# Side-chain changes in a minibinder against a SnoaL-like protein

The target is a SnoaL-like domain-containing protein from Actinomycetes.

Target sequence: MTDIRKNTQLVLDYLETMWNQGRVEEAERFVAAELAQHNHGLADGRAALVGLIGSLRSQFPELRFEVARTAAEGELVFVHSHAVLVPGQPGMAVVDVFRIADGLIAEHWDVAAEVPPTTASGRPVI

Starting binder: DRRERILRKLGPAARAEVEAFFRENPGGYSEELADRFLERQAEPFQGLLQRHAFRNTLARLQALQ

The predicted pose of the binder on its target:
């Protein structure tokens, strides 16, 4: 129970430090060496994740993930965010799911969809 | 220049890939051409986010012409 807040903060700090600030050299603070990866385009392991983030930031130096909301249950942390790689583009609505083990991100899943320009309700999708 | 405003938001590697796309595809942008171009890249543009950002950039540049 007490680990839910700690787990959520770990994930939020991970997103800010590694993705938004590009400080991939800090990966051992956040991610287990044997990260189990469920994104179809990425191999298992911390090293593959570090390589991806470094490549993305080299290609899109102004990328940001803006967290809208989170939820946690047991070992899982869910993050709903707006990912924009190029300022001015619509970006993607993303849900990332993380399993935390031993104070580190040990497993990751995601889904993403394009942000549309309008919605029937007038509310943004994220 | 509006083209330059779009391109300067990219890192040098991504900008080079966009320029290579139009050099290799003088007839312009289509989703099929972009998909084939991305499949041939030495570095994987395999992530949904990367692919979407790249294709969005190509489409915007095409629309300026």
């Amino acid at each position: 129970m007490t680990d839910i807040r700690k787990n959520t903060q770990l994930v939020l700090d991970y997103l800010e430090t590694m993705w938004n600030q590009g400080r991939v050299e800090e990966a051992e603070r956040f991610v287990a060496a044997e990260l189990a990866q469920h994104n179809h385009g990425l191999a298992d392991g911390r090293a593959a994740l570090v390589g991806l983030i470094g490549s993305l930031r080299s290609q899109f130096p102004e990328l940001r993930f803006e967290v809208a909301r989170t939820a946690a249950e047991g070992e899982l942390v869910f993050v709903h965010s707006h990912a924009v790689l190029v300022p001015g583009q619509p970006g993607m609505a993303v849900v990332d799911v993380f399993r935390i083990a031993d104070g580190l991100i040990a497993e990751h899943w995601d889904v993403a969809a394009e942000v549309p320009p309008t919605t029937a309700s007038g509310r943004p999708v994220i | 220049d509006r083209r330059e405003r779009i391109l300067r938001k990219l890192g040098p590697a991504a900008r080079a890939e966009v320029e290579a796309f139009f050099r290799e595809n003088p007839g312009g942008y289509s989703e099929e051409l972009a998909d084939r171009f991305l499949e041939r890249q030495a570095e994987p543009f395999q992530g949904l986010l990367q692919r979407h950002a790249f294709r969005n950039t190509l489409a915007r540049l095409q629309a300026l012409q």

All structures and effects on binding described here come from calculation rather than experiment.

## Q50R/N56L

In the binder's fourth helix, Q50 rests against target L56 and N56 against target Q89. Predicted affinity falls when both are replaced, so the starting design remains the baseline. The mutant cannot be placed reliably on the target, which leaves its contacts and the role of each change unknown.

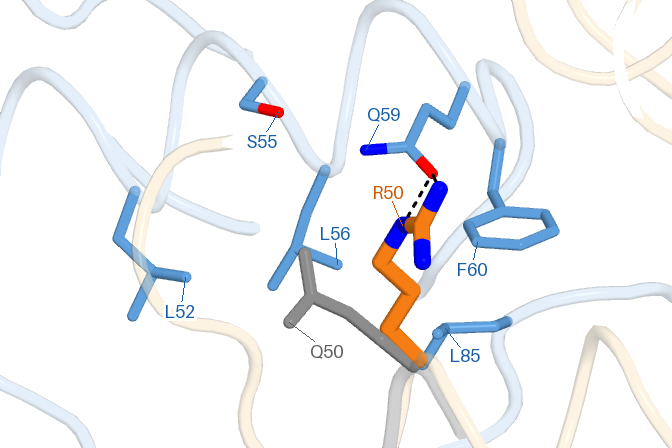
Q50R near target L56, Q59 and F60, with the old side chain gray, the new one orange and target residues blue. The close-ups each come from a single predicted structure, whose polar contacts are dashed; the text counts only contacts that most of the models share.

## L10A/E43G

Both positions lie in binder loops: L10 contacts target F60, while E43 has no lasting partner. The calculation disfavors the pair and gives no dependable binding mode. Alanine may be too short to cover the aromatic ring, though glycine could also loosen its loop.

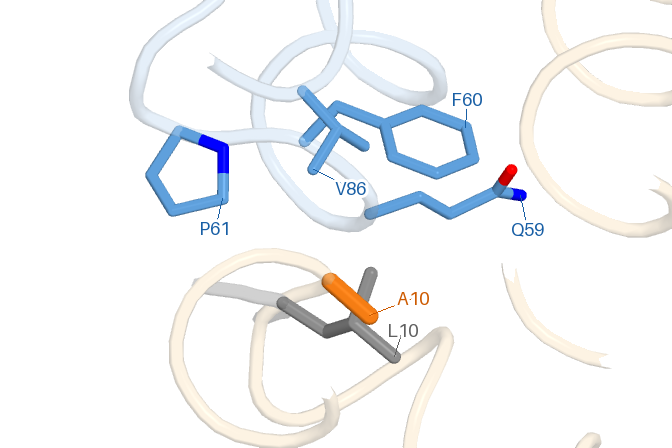
L10A, overlaid on the baseline pose, near target F60 and P61.

## F45L/H52F/A53Y

Binder loop residue F45 touches target Q59. On helix 4, H52 meets target M92 and E114, and A53 sits against target F60 and L85, with a backbone hydrogen bond to Q89. This mutant is predicted to be damaging. Its placement is uncertain, but tyrosine might crowd a space suited to alanine.

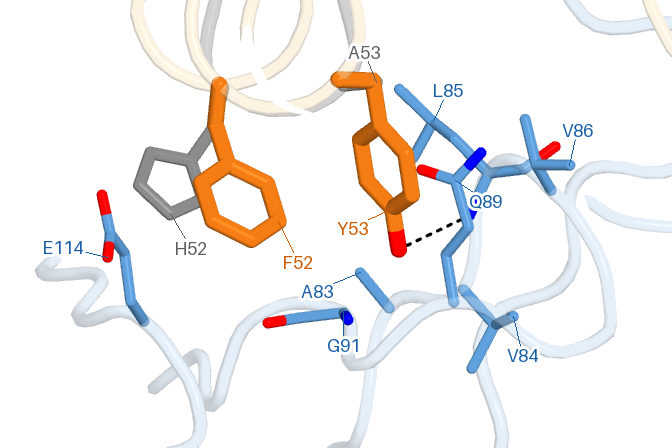
A53Y and H52F with target L85, Q89 and E114.

## A14Q/L49D

A14, in binder helix 2, contacts target Q59, and L49, in helix 4, nestles among target F65, A83, L85 and M92. Predicted affinity falls sharply. No trustworthy complex emerges, although the cost of burying a charged aspartate among nonpolar groups is a plausible cause.

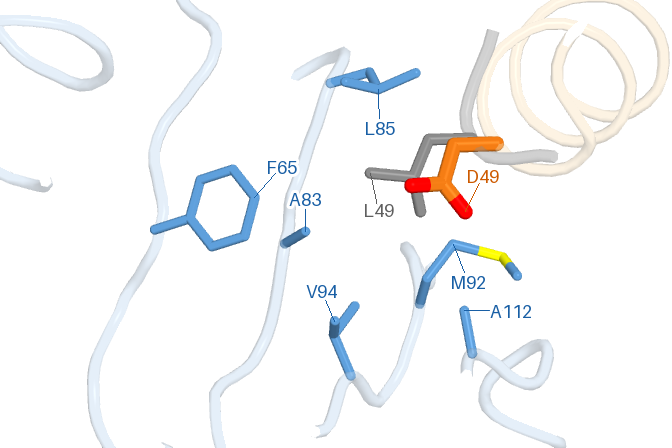
L49D among target F65, A83, L85 and M92.

## E43T/Q50V/A53N

Binder E43 has no regular contact, Q50 lies against target L56, and A53 meets target F60, L85 and Q89. The combination is expected to reduce affinity. The bound geometry is unresolved, so a poor fit of polar asparagine at this largely hydrophobic spot is only a guess.

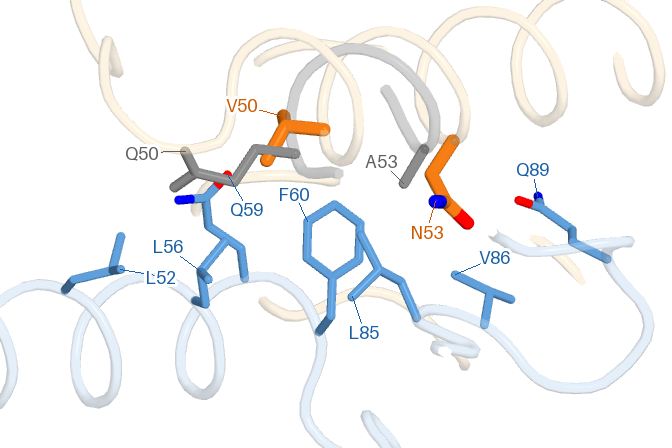
A53N and Q50V beside target L56, F60 and L85.

## L10S/H52I

These changes replace the binder leucine next to target F60 and the histidine next to target M92 and E114. Predicted affinity is lower, and the binder's position is unclear. Serine offers less nonpolar surface and isoleucine lacks histidine's polar ring; either could matter.

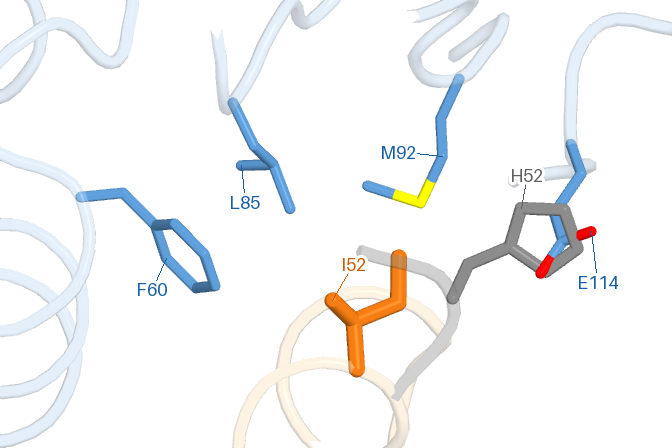
H52I near target M92 and E114.

## G11P

Binder G11, in a loop, forms a main-chain hydrogen bond with the backbone of target Q59. Proline is disfavored by the calculation. Its contacts cannot be assigned, but it has no amide hydrogen and restricts backbone angles, so it may disrupt that bond or the loop's shape.

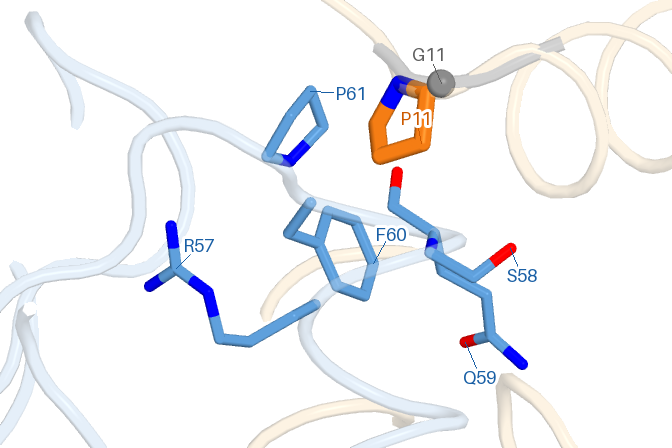
G11P, superimposed on the baseline pose, beside target S58, Q59 and F60.

## L10A/F45I

Binder L10 and F45 lean on target F60 and Q59, respectively. Shrinking both is predicted to be damaging. Lost packing is a reasonable suspicion, but there is no reliable arrangement of the complex to check it against.

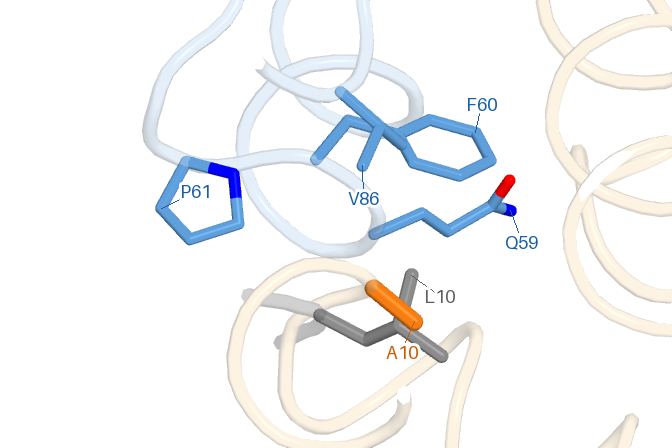
L10A, placed on the baseline pose, with target Q59, F60 and V86.

## L10A/Q50S

Here the change at binder L10, next to target F60, accompanies one at Q50, next to target L56. Predicted affinity is much lower, with no well-defined docking. Every mutant altering L10 has lost ground, though none changes it alone. The baseline is still the starting design.

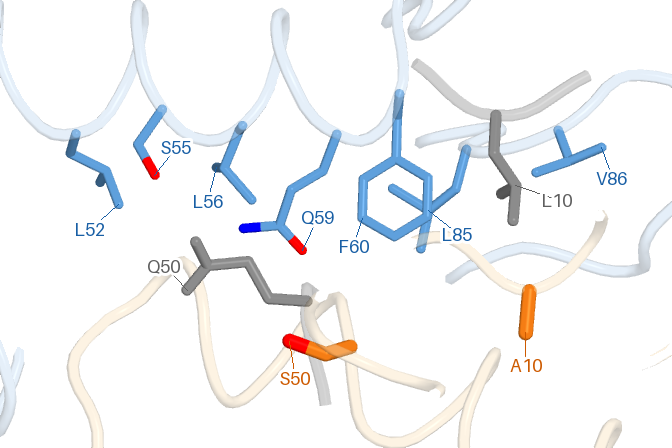
Q50S and L10A near target L56, Q59 and F60.

## G11D/A14V/H52Q

Binder G11 and A14 both meet target Q59, while H52 lies against target M92 and E114. The calculation disfavors this mutant and leaves its orientation in doubt. Larger residues at 11 and 14 might hinder the close backbone approach, but H52Q could equally contribute.

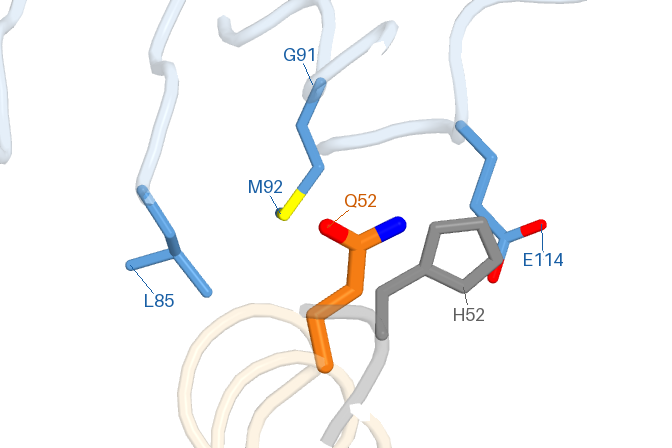
H52Q with target G91, M92 and E114.

## K9R/Q41M

K9, in binder helix 1, contacts target V86 and hydrogen-bonds to the backbone of target P87. Q41, in helix 3, has no consistent partner. Predicted affinity rises, and this mutant becomes the baseline.

R9 lies along target V86 and P87 and adds a salt bridge to target E62, while M41 just grazes target Q59. Elsewhere, binder F45 shifts from target Q59 to L52, and Q59 gains a hydrogen bond from binder Q50 and packing from binder F54. Arginine's longer reach toward the carboxylate is an attractive explanation, but the two changes are not tested separately.

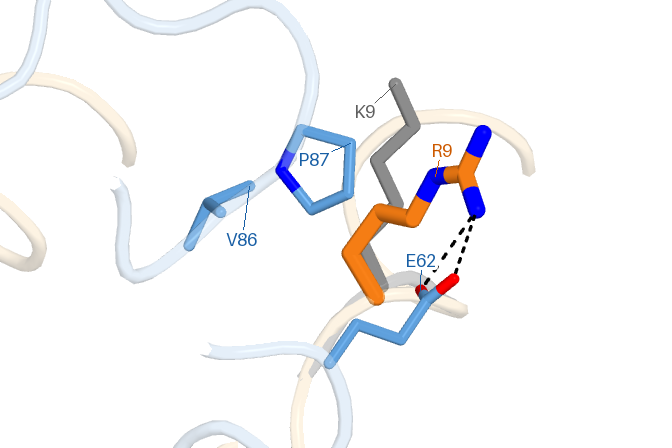
K9R beside target E62, V86 and P87.

## R9L/E43A/L49R

Binder R9 pairs with target E62, E43 remains unengaged, and L49 occupies the target's hydrophobic patch around F65. The mutant is predicted to be severely damaging and is dropped.

L9 still touches target V86 and P87 but cannot form the salt bridge. R49 trades leucine's partners for target V94 and a salt bridge with target D110, and binder F45, L48 and H52 also lose interactions. The new charge pair apparently cannot repay these losses.

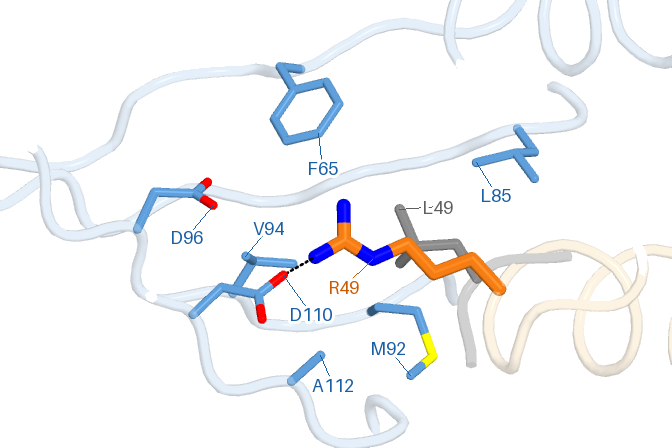
L49R with target F65, V94 and D110.

## Q46P/F54Y

Binder loop residue Q46 only brushes target H40 and G41, and F54, in helix 4, contacts target Q59 and F60. The pair is expected to enhance affinity and is carried forward.

P46 settles against target G41, while Y54 retains the ring's contacts and adds a hydrogen bond to target Q59. The extra hydroxyl, a loop stiffened by proline, or both may be responsible.

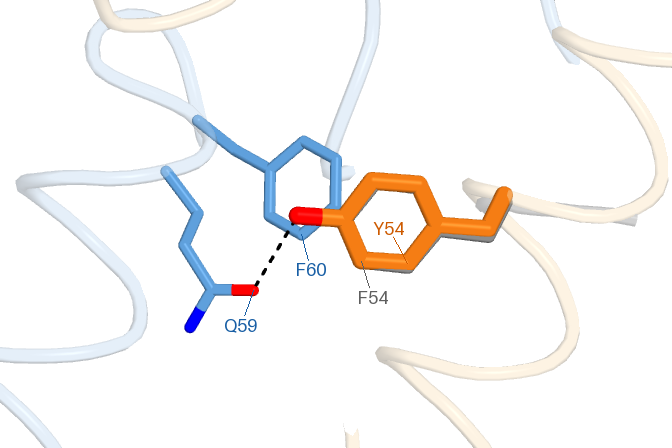
F54Y next to target Q59 and F60.

## L33A

L33 sits in binder helix 3 without persistent target contact. Alanine is predicted to be advantageous and joins the baseline. It does not engage the target either, so contacts do not explain the gain.

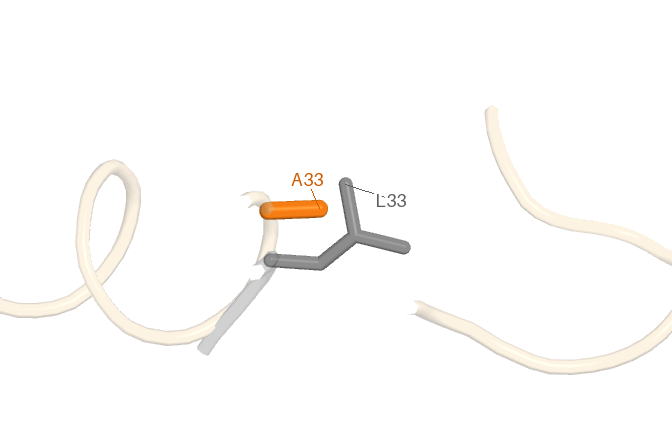
L33A, with no target residue near enough to draw.

## G47S/Q50G

Binder loop residue G47 has no stable partner, while Q50 now rests on target L56 and F60. The calculation favors the mutant, and both changes are kept.

S47 picks up contact with target L56, and G50 only skims target L56, F60 and L85. Glycine usually destabilizes a helix, but here it may allow a closer approach while serine takes over some packing.

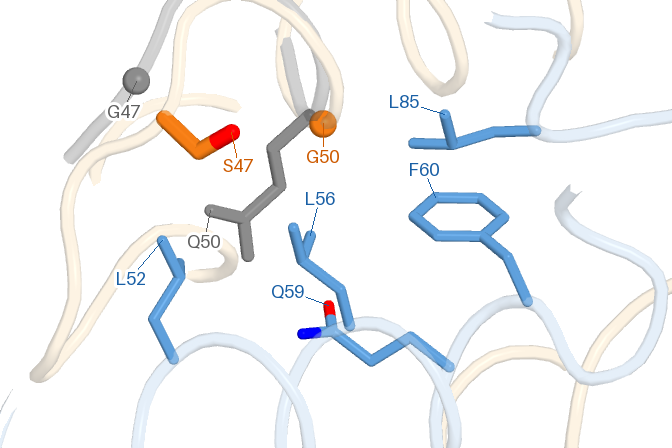
Q50G and G47S near target L56, F60 and L85.

## S30T/A42L/L48E

Binder S30, in a loop, and A42, in helix 3, make no sustained contact, and L48, in helix 4, is at this stage scarcely in reach of target M92. Predicted affinity is higher, giving a new baseline.

E48 rests against target M92, L42 lightly touches target L56 and Q59, and T30 stays unengaged. Binder M41 also gains a backbone hydrogen bond to target Q59, and F45 reaches target A48. The benefit may reflect a small reseating of the binder, with no single change identifiable as the cause.

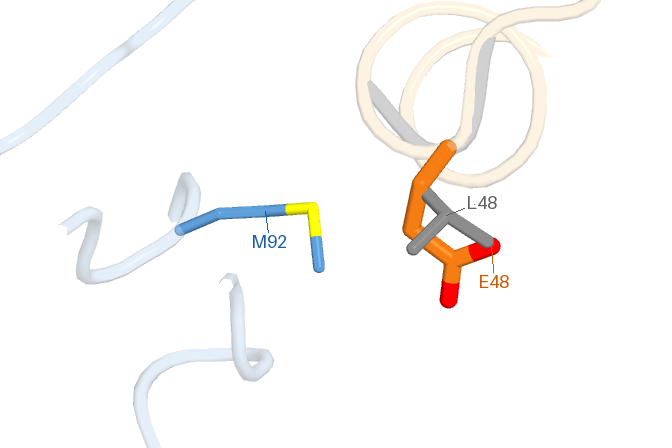
L48E beside target M92.

## F45S/Y54L

Binder F45 now covers target A48, G51 and L52, while Y54 contacts target F60 and hydrogen-bonds to Q59. Predicted affinity falls steeply, so the baseline stands.

S45 makes only glancing contact with target G41, L42 and L52, and L54 keeps target F60 but loses Q59. Removing both rings probably sacrifices substantial buried surface along with the hydrogen bond.

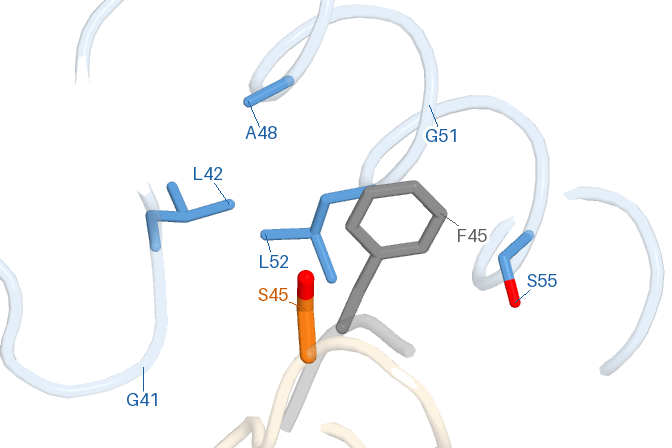
F45S with target A48, G51 and L52.

## R9K/G11S/P46N

Binder R9 bridges to target E62, G11 bonds to the backbone of target Q59, and P46 sits on target G41. The mutant is expected to reduce affinity and is not kept.

K9 retains target V86 and P87 without the salt bridge, and N46 hardly reaches target H40 and G41. S11 preserves the backbone bond and adds a hydrogen bond to the backbone of target S58, while binder F45 gains target S55. The losses at 9 and 46 may outweigh these additions.

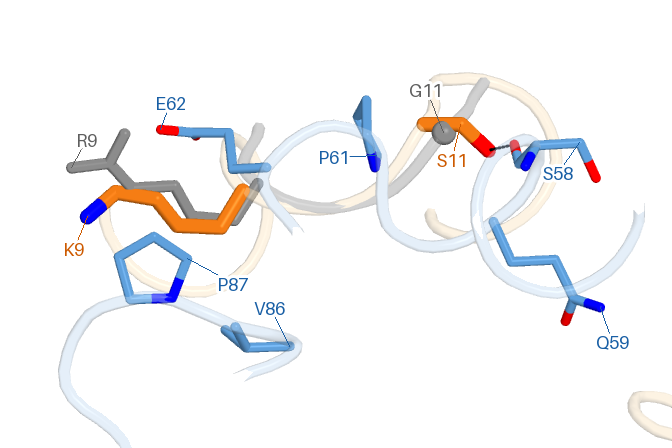
R9K and G11S near target S58, Q59 and E62.

## F45V/L49I

Binder F45 lies over target A48, G51 and L52, and L49 contacts target F65, A83, L85 and M92. The calculation disfavors the pair, leaving the baseline unchanged.

V45 touches target L42 and L52, and I49 exchanges target A83 for L56. Both replacements are hydrophobic but branch close to the backbone, suggesting that size and shape matter at one or both sites.

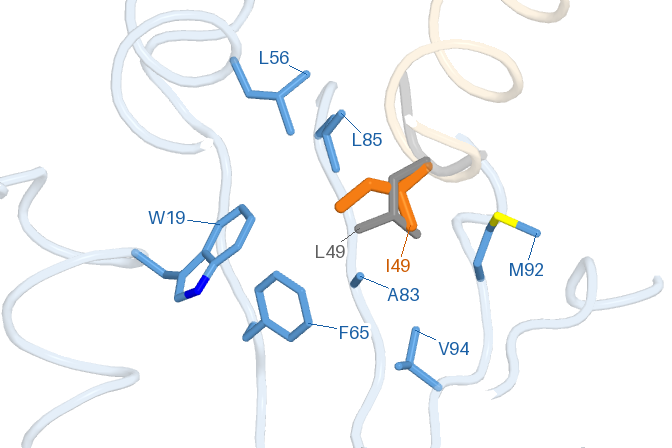
L49I among target L56, F65, A83, L85 and M92.

## The best design and what the predictions favor

The best design carries K9R/S30T/L33A/Q41M/A42L/Q46P/G47S/L48E/Q50G/F54Y. The calculation favors it strongly over the start and models its interface with confidence.

Final binder: DRRERILRRLGPAARAEVEAFFRENPGGYTEEAADRFLERMLEPFPSELGRHAYRNTLARLQALQ

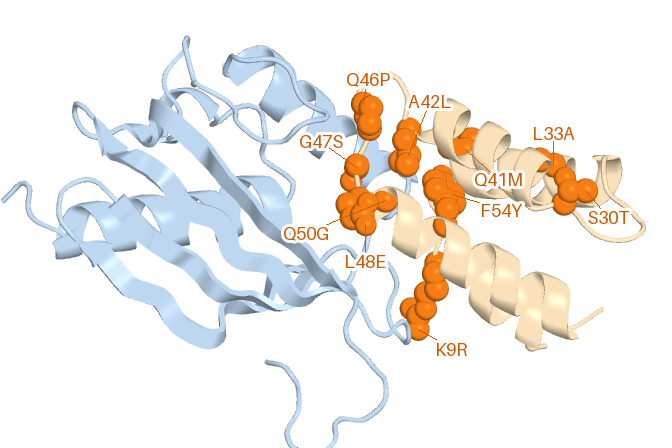
The final complex, with the target pale blue, the binder pale orange and side chains that differ from the start as orange spheres.

The predictions favor a hydrophobic center: leucine at binder 49 against target F65, A83, L85 and M92, and phenylalanine at 45 over target A48, G51 and L52. Binder L10, a small A53 and an aromatic Y54 surround target F60, while H52 lies against target M92 and E114.

Around this center, they favor arginine at binder 9 to reach target E62, and hydrogen bonds to target Q59 from binder Y54 and the backbones of G11 and M41. Binder A53 and T57 hydrogen-bond to target Q89. Proline at 46, serine at 47, glutamate at 48 and glycine at 50 suit the modelled fit.

Designs are predicted to fare worse with a charge at binder 49, proline at 11, shorter side chains at 10, larger ones at 53, a replacement for H52, or loss of the rings at 45 and 54. Only G11P and L33A are tested alone, so the other preferences are inferred from combined changes and their contacts.